The target was the BRCT domain of the DNA ligase from Metamycoplasma arthritidis. Its site combined a hydrophobic patch with charged residues on the surrounding loops and helices. All structures and binding effects described here were predicted by computation, and none was measured in a laboratory.

Target sequence: KKTERFAQLSFVITGTLSQPRSHFEKLIKENGGSISSAVSAKTSYLLVGEDAGSKLAKARALNVKILDEEAFNELLVS

Starting binder, a 113-residue nanobody: EVQLVESGGGVVQPGGSLRLSCVASRIDYRLDLIAWYRQTPGNQRDWLATIDSDGNKYYADSVKGRFTVSRDNAKNTVYLQMNSLRPEDTALYYCRDASNGYWGQGTLVTVSS

Predicted structure:
């Protein structure tokens, strides 16, 4: 774990991103965050790639903050 | 099949302002996760800002404080308000549906004396 930037933050990843899902999972974990397979009211962010499907609709219904890849990268370096 | 359509580009003097708009080609397609990019000849597209359906906003450092992304869900439109424009802001500006990968055709912004 390199930083605590995402401490206590949970992420769900959906859709097709520019790199493998494991790449983003590693970045999240290295910065103290956690990964879940399902969107819930406790989810901090949904990271969305192309063709995101039902998880995007659920994130909207639960007011989960939604990031595209570029917004995620900005959070990672800011 | 959906296409995004940008509008509002034009020629403006340094220090001026423009507001760009992004709409969908189909009236039944709700804009959701929308990002703005720009591109100059010979360069990759640069990300500028992202807005989600709830209005949460994210900006590249290069435009913070000068550009504002916003949305009007009743009009199904996303905007990019560009203030304090500089010659280096001259570019082709695109909106993109980040969840489906749709791009617009782009609208040209020229900032010159």
């Amino acid at each position: 774990k390199k930083t605590e930037r995402f401490a206590q933050l949970s992420f769900v990843i959906t859709g097709t991103l520019s790199q493998p899902r494991s790449h983003f999972e590693k970045l999240i974990k290295e910065n103290g965050g956690s990964i879940s397979s399902a969107v819930s009211a406790k989810t901090s962010y949904l990271l969305v790639g192309e063709d995101a499907g039902s998880k995007l609709a659920k994130a909207r219904a639960l007011n989960v903050k939604i990031l595209d890849e570029e917004a995620f990268n900005e959070l990672l370096v800011s | 099949e959906v296409q995004l359509v940008e509008s509002g580009g034009g020629v403006v003097q340094p220090g001026g302002s423009l507001r760009l708009s992004c709409v969908a080609s189909r009236i039944d397609y709700r804009l959701d996760l929308i990002a703005w990019y720009r591109q100059t000849p010979g360069n990759q597209r640069d990300w500028l800002a992202t807005i989600d359906s709830d209005g949460n906003k994210y900006y590249a450092d290069s435009v913070k404080g000068r550009f504002t992304v916003s949305r009007d869900n009743a009009k199904n439109t996303v905007y990019l308000q560009m203030n304090s424009l500089r010659p280096e802001d001259t570019a082709l500006y695109y909106c993109r549906d980040a969840s489906n990968g749709y791009w617009g055709q782009g609208t040209l912004v020229t900032v010159s004396s």

Numbering is sequential along each chain, not by an antibody scheme, and all mutations are in the binder. Initially, binder L33 rested on target V48, I66 and D68. Binder T50 and D52 hydrogen-bonded to target D68 and the I66 backbone, respectively, while binder D32, K64 and R96 formed salt bridges with target R60, E74 and E50. Each mutant was compared with its parent, the best design so far.

## Mutant 1: R30S and L33I

R30S with L33I was expected to weaken the complex greatly. In CDR1, R30 had no steady partner, whereas L33 sat on the hydrophobic patch. The mutant could not be placed reliably. Isoleucine branches closer to the backbone and may have fitted the patch poorly.

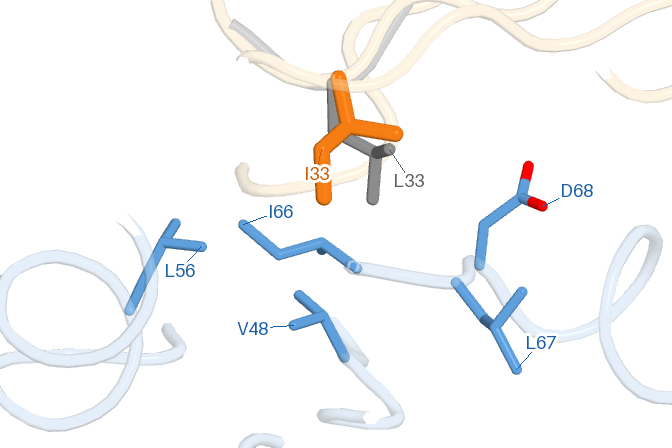
L33I overlaid on the parent's pose near target V48, I66 and D68, with the old side chain gray, the new one orange and target residues blue. Only one of the repeated predictions is pictured each time, with dashes for its possible hydrogen bonds; the description keeps to bonds found in a majority of the models.

## Mutant 2: L31M and L33I

Swapped into the parent, L31M and L33I severely impaired predicted binding. L31 had made no lasting contact, and again no dependable pose emerged. The shared L33I was the likelier cause, although it was never tested alone.

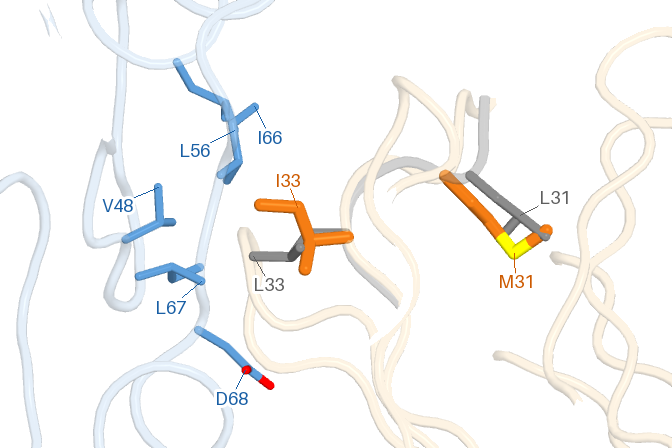
L31M and L33I overlaid on the parent's pose, near target V48, I66 and L67.

## Mutant 3: D32W and Y59K

In the D32W, Y59K mutant, modelled binding was weaker than in the parent. The binder changed pose, and W32 lay against target N63 without the old salt bridge to R60. Binder position 59 went from grazing target E74 to grazing S78. Losing the charge pair may have outweighed the new packing.

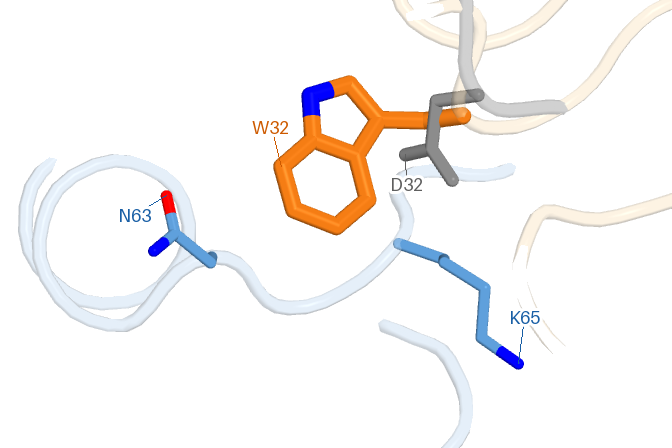
D32W near target N63 and K65, with the parent overlaid on the new pose.

## Mutant 4: L33F and S99D

L33F with S99D was predicted to destabilize the complex badly. In CDR3, S99 had shared a backbone hydrogen bond with target D51. The mutant's placement was uncertain, but phenylalanine may have crowded the hydrophobic patch, and aspartate may have been repelled by target E50 and D51.

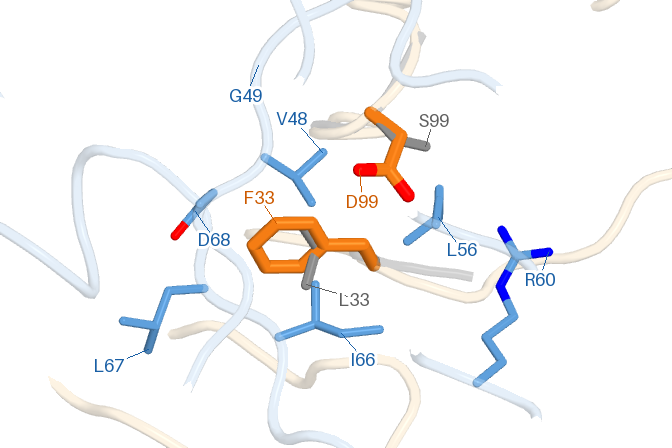
L33F and S99D overlaid on the parent's pose, near target V48, G49, L56 and I66.

## Mutant 5: D54N and S99G

Introducing D54N and S99G sharply reduced computed binding. In CDR2, D54 had only brushed target N63. No convincing arrangement was found for the mutant. Glycine can still form a backbone bond like that of S99, but its flexibility may have loosened CDR3.

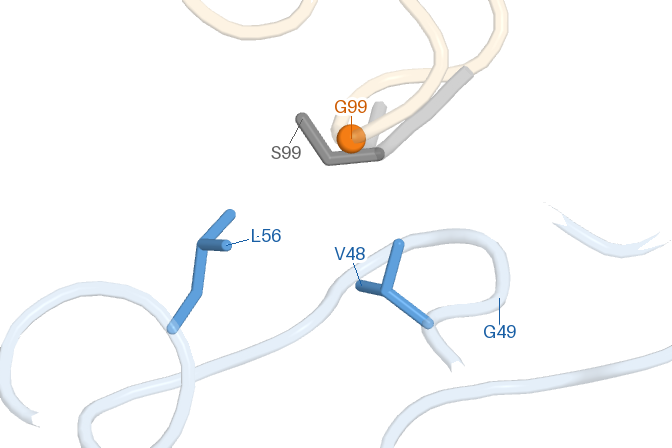
S99G with target V48, G49 and L56.

## Mutant 6: Y58F and S99K

With Y58F and S99K, predicted binding was far weaker than in the parent. In CDR2, Y58 had leaned on target L67 and A71. The new contacts could not be established. Phenylalanine removed only a hydroxyl, while lysine added length and charge that may not have fitted at position 99.

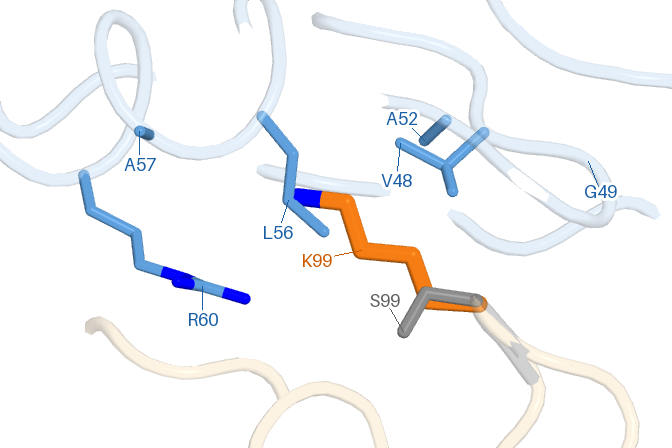
S99K overlaid on the parent's pose, near target V48, A52, L56 and R60.

## Mutant 7: Y59R and A98Y

Y59R with A98Y was expected to weaken the complex substantially. Binder Y59 had skimmed target E74, and A98 had sat against target D68. The mutant had no well-defined pose, possibly because a tyrosine ring needed more room than alanine had occupied.

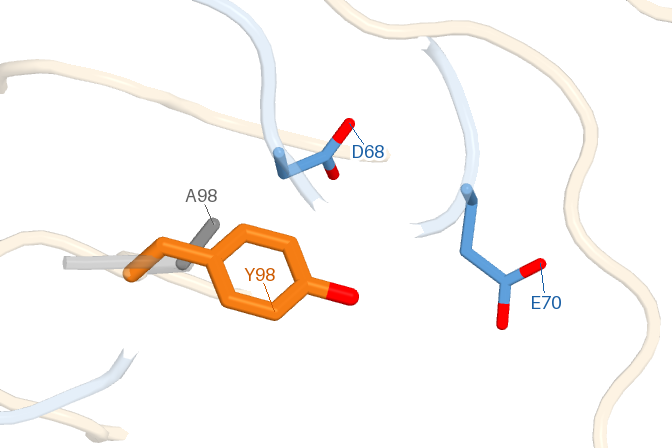
A98Y overlaid on the parent's pose, near target D68 and E70.

## Mutant 8: D32Q and A98R

Placed in the parent, D32Q and A98R heavily impaired modelled binding. Glutamine removed the charge that had paired with target R60. Arginine could in principle pair with target D68, but there was no trustworthy pose to show it doing so.

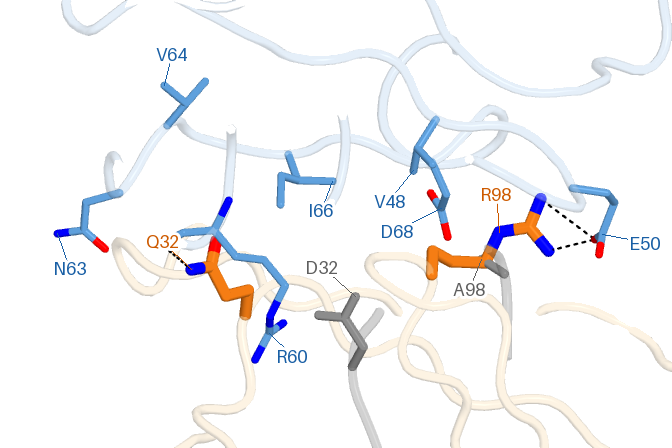
D32Q and A98R with target E50, R60 and D68.

## Mutant 9: Y58F and S99T

The Y58F, S99T mutant was predicted to bind more weakly than the parent. In an altered pose, binder residue 58 left target L67 and A71 for F6, L75 and S78. Binder T99 touched target I66 instead of bonding to D51. Its branched side chain may have been awkward in the original position.

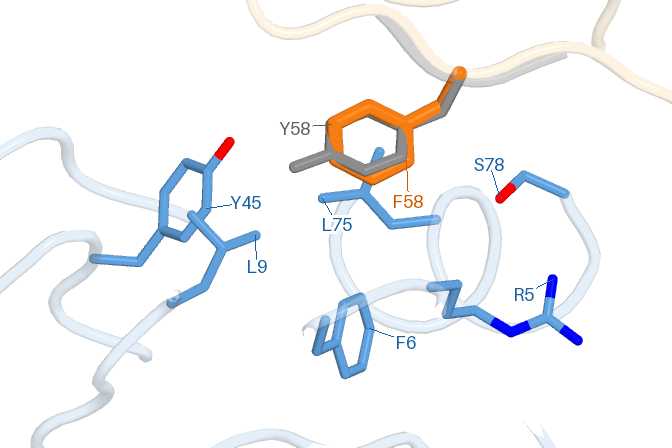
Y58F near target F6, L75 and S78, with the parent overlaid on the new pose.

## Mutant 10: N56T and S99A

N56T with S99A was expected to strengthen the complex. In CDR2, N56 had simply rested on target K65, whereas T56 hydrogen-bonded to it. A99 kept the backbone bond to target D51, and its methyl group may have suited nearby target V48 and L56. Binder Y58 also reached target L75, and binder R30 met target R60 despite their like charges. Neither mutation was tested alone, and both were carried forward.

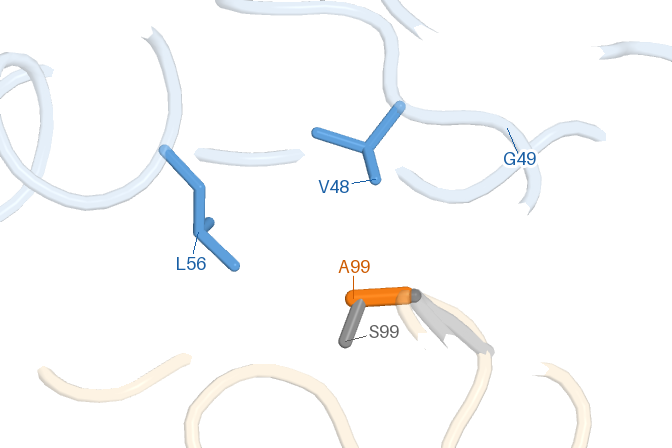
S99A with target V48, G49 and L56.

## Mutant 11: R30L and G101R

Swapped into the new parent, R30L and G101R greatly lowered predicted binding. Leucine removed the like charge beside target R60, and arginine replaced a CDR3 glycine that scarcely reached target E50. Both looked reasonable by charge, but the pose was unresolved, so contacts did not explain the result.

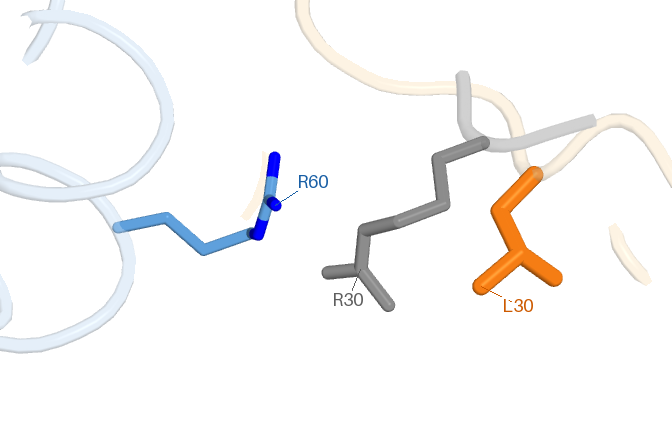
R30L overlaid on the parent's pose, beside target R60.

## Mutant 12: Y58F and A98I

With Y58F and A98I, computed binding was weaker than in the parent. F58 retained target L67, A71 and L75, and I98 retained target D68. Elsewhere, target R60 gained a salt bridge with binder D52 but lost its packing against binder R30 and D32. The extra bulk or the missing hydroxyl may have shifted the fit.

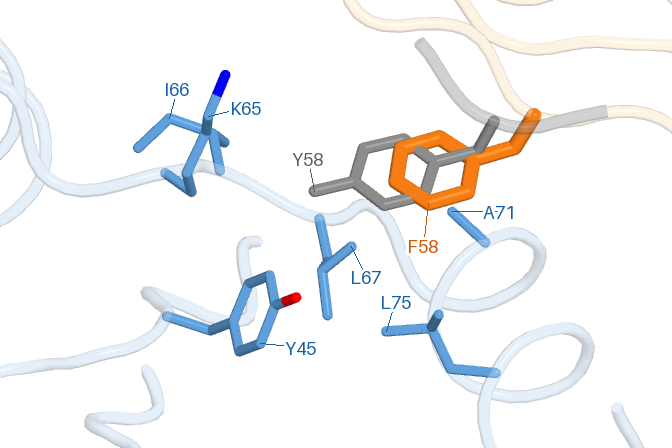
Y58F with target L67, A71 and L75.

## Mutant 13: Y59A and A99R

Y59A with A99R was predicted to make the complex much weaker. Y59 had been marginal to the interface, while A99 held the backbone of target D51. The mutant's position remained unclear, but arginine, like lysine earlier, may have been too large at position 99.

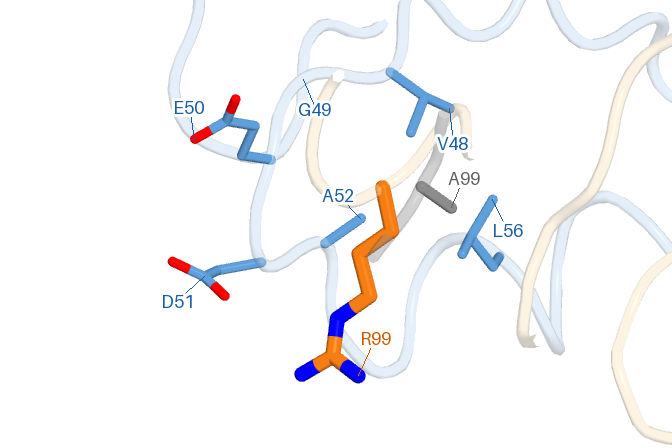
A99R with target V48, E50, D51 and L56.

## Mutant 14: S53F and D54F

Added to the parent, S53F and D54F boosted predicted binding. In CDR2, S53 had hardly reached target R60 and I66, and D54 had only brushed target N63 and V64. Now F53 lay against R60, and F54 covered R60, N63 and V64. Aromatic rings can stack on arginine and shield valine, which plausibly outweighed binder D32 losing its packing on R60. Both mutations were carried forward, with their separate shares unknown.

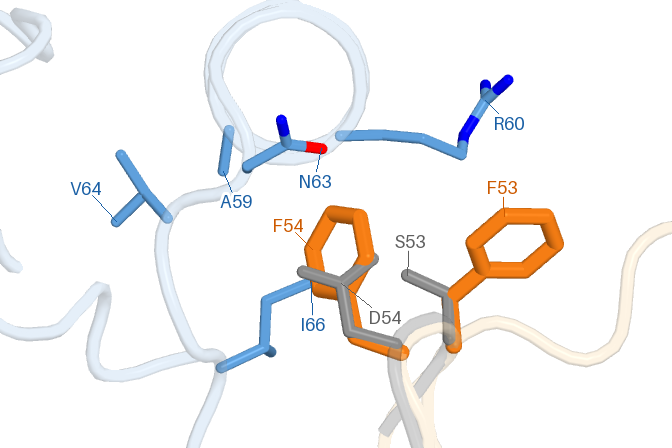
S53F and D54F with target R60, N63 and V64.

## Mutant 15: A99S and G101Y

In the A99S, G101Y mutant, modelled binding was far weaker than in the parent. S99 preserved the bond to target D51, and Y101 added contact with target E50. However, binder R30, D32 and L33 lost packing on target R60, L56 and L67, respectively. The CDR3 changes may have eased CDR1 away from the target.

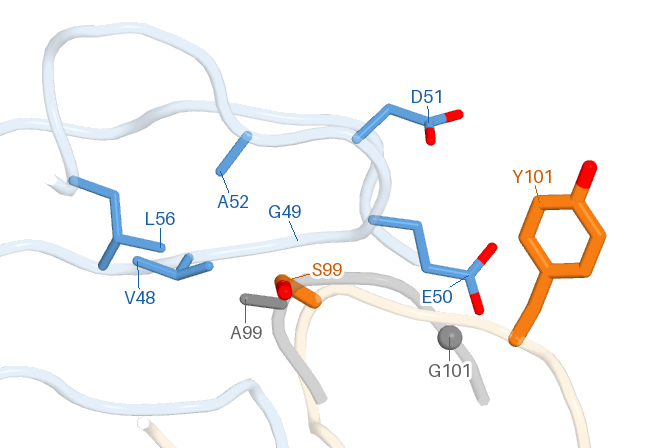
A99S and G101Y with target E50, D51 and L56.

## Mutant 16: D32T and T56L

D32T with T56L was expected to weaken the complex severely. D32 had touched target L56 and paired with R60, while T56 had rested on target K65. No reliable pose emerged. Threonine could not replace the negative charge, and leucine offered no polar group to the lysine.

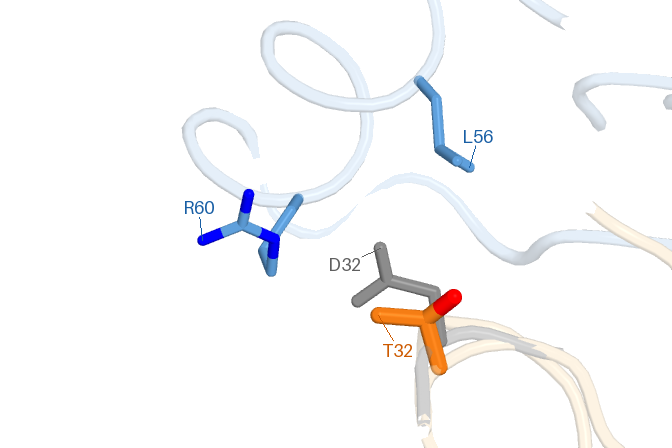
D32T overlaid on the parent's pose, near target L56 and R60.

## What the predictions favored

The best design was mutant 14, carrying S53F, D54F, N56T and S99A. It was predicted to bind far better than the starting nanobody, with a confidently modelled interface.

Final sequence: EVQLVESGGGVVQPGGSLRLSCVASRIDYRLDLIAWYRQTPGNQRDWLATIDFFGTKYYADSVKGRFTVSRDNAKNTVYLQMNSLRPEDTALYYCRDAANGYWGQGTLVTVSS

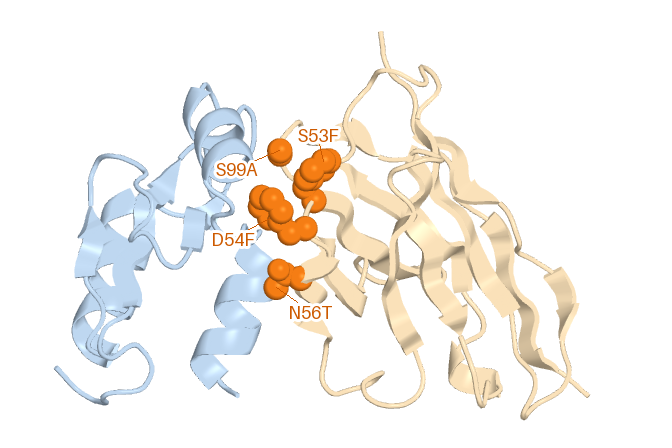
The final complex, with the target pale blue, the binder pale orange and side chains that differ from the start as orange spheres.

The predictions favored a binder with L33 on the hydrophobic patch around target V48 and I66, and with W47 and Y58 against the helix around target A71. Hydrogen bonds from binder T50 and D52 persisted, as did salt bridges from acidic D32 and basic K64 and R96. The gains came in pairs: aromatic rings at binder positions 53 and 54 around target R60, and threonine at 56 with alanine at 99, whose backbone held target D51.

The predictions disfavored mutants that reshaped binder L33, neutralized D32, removed the Y58 hydroxyl, replaced Y59, enlarged A98 or G101, or put glycine, a branched residue or a charge at 99. Because mutations always came in pairs, each of these cautions remained an inference.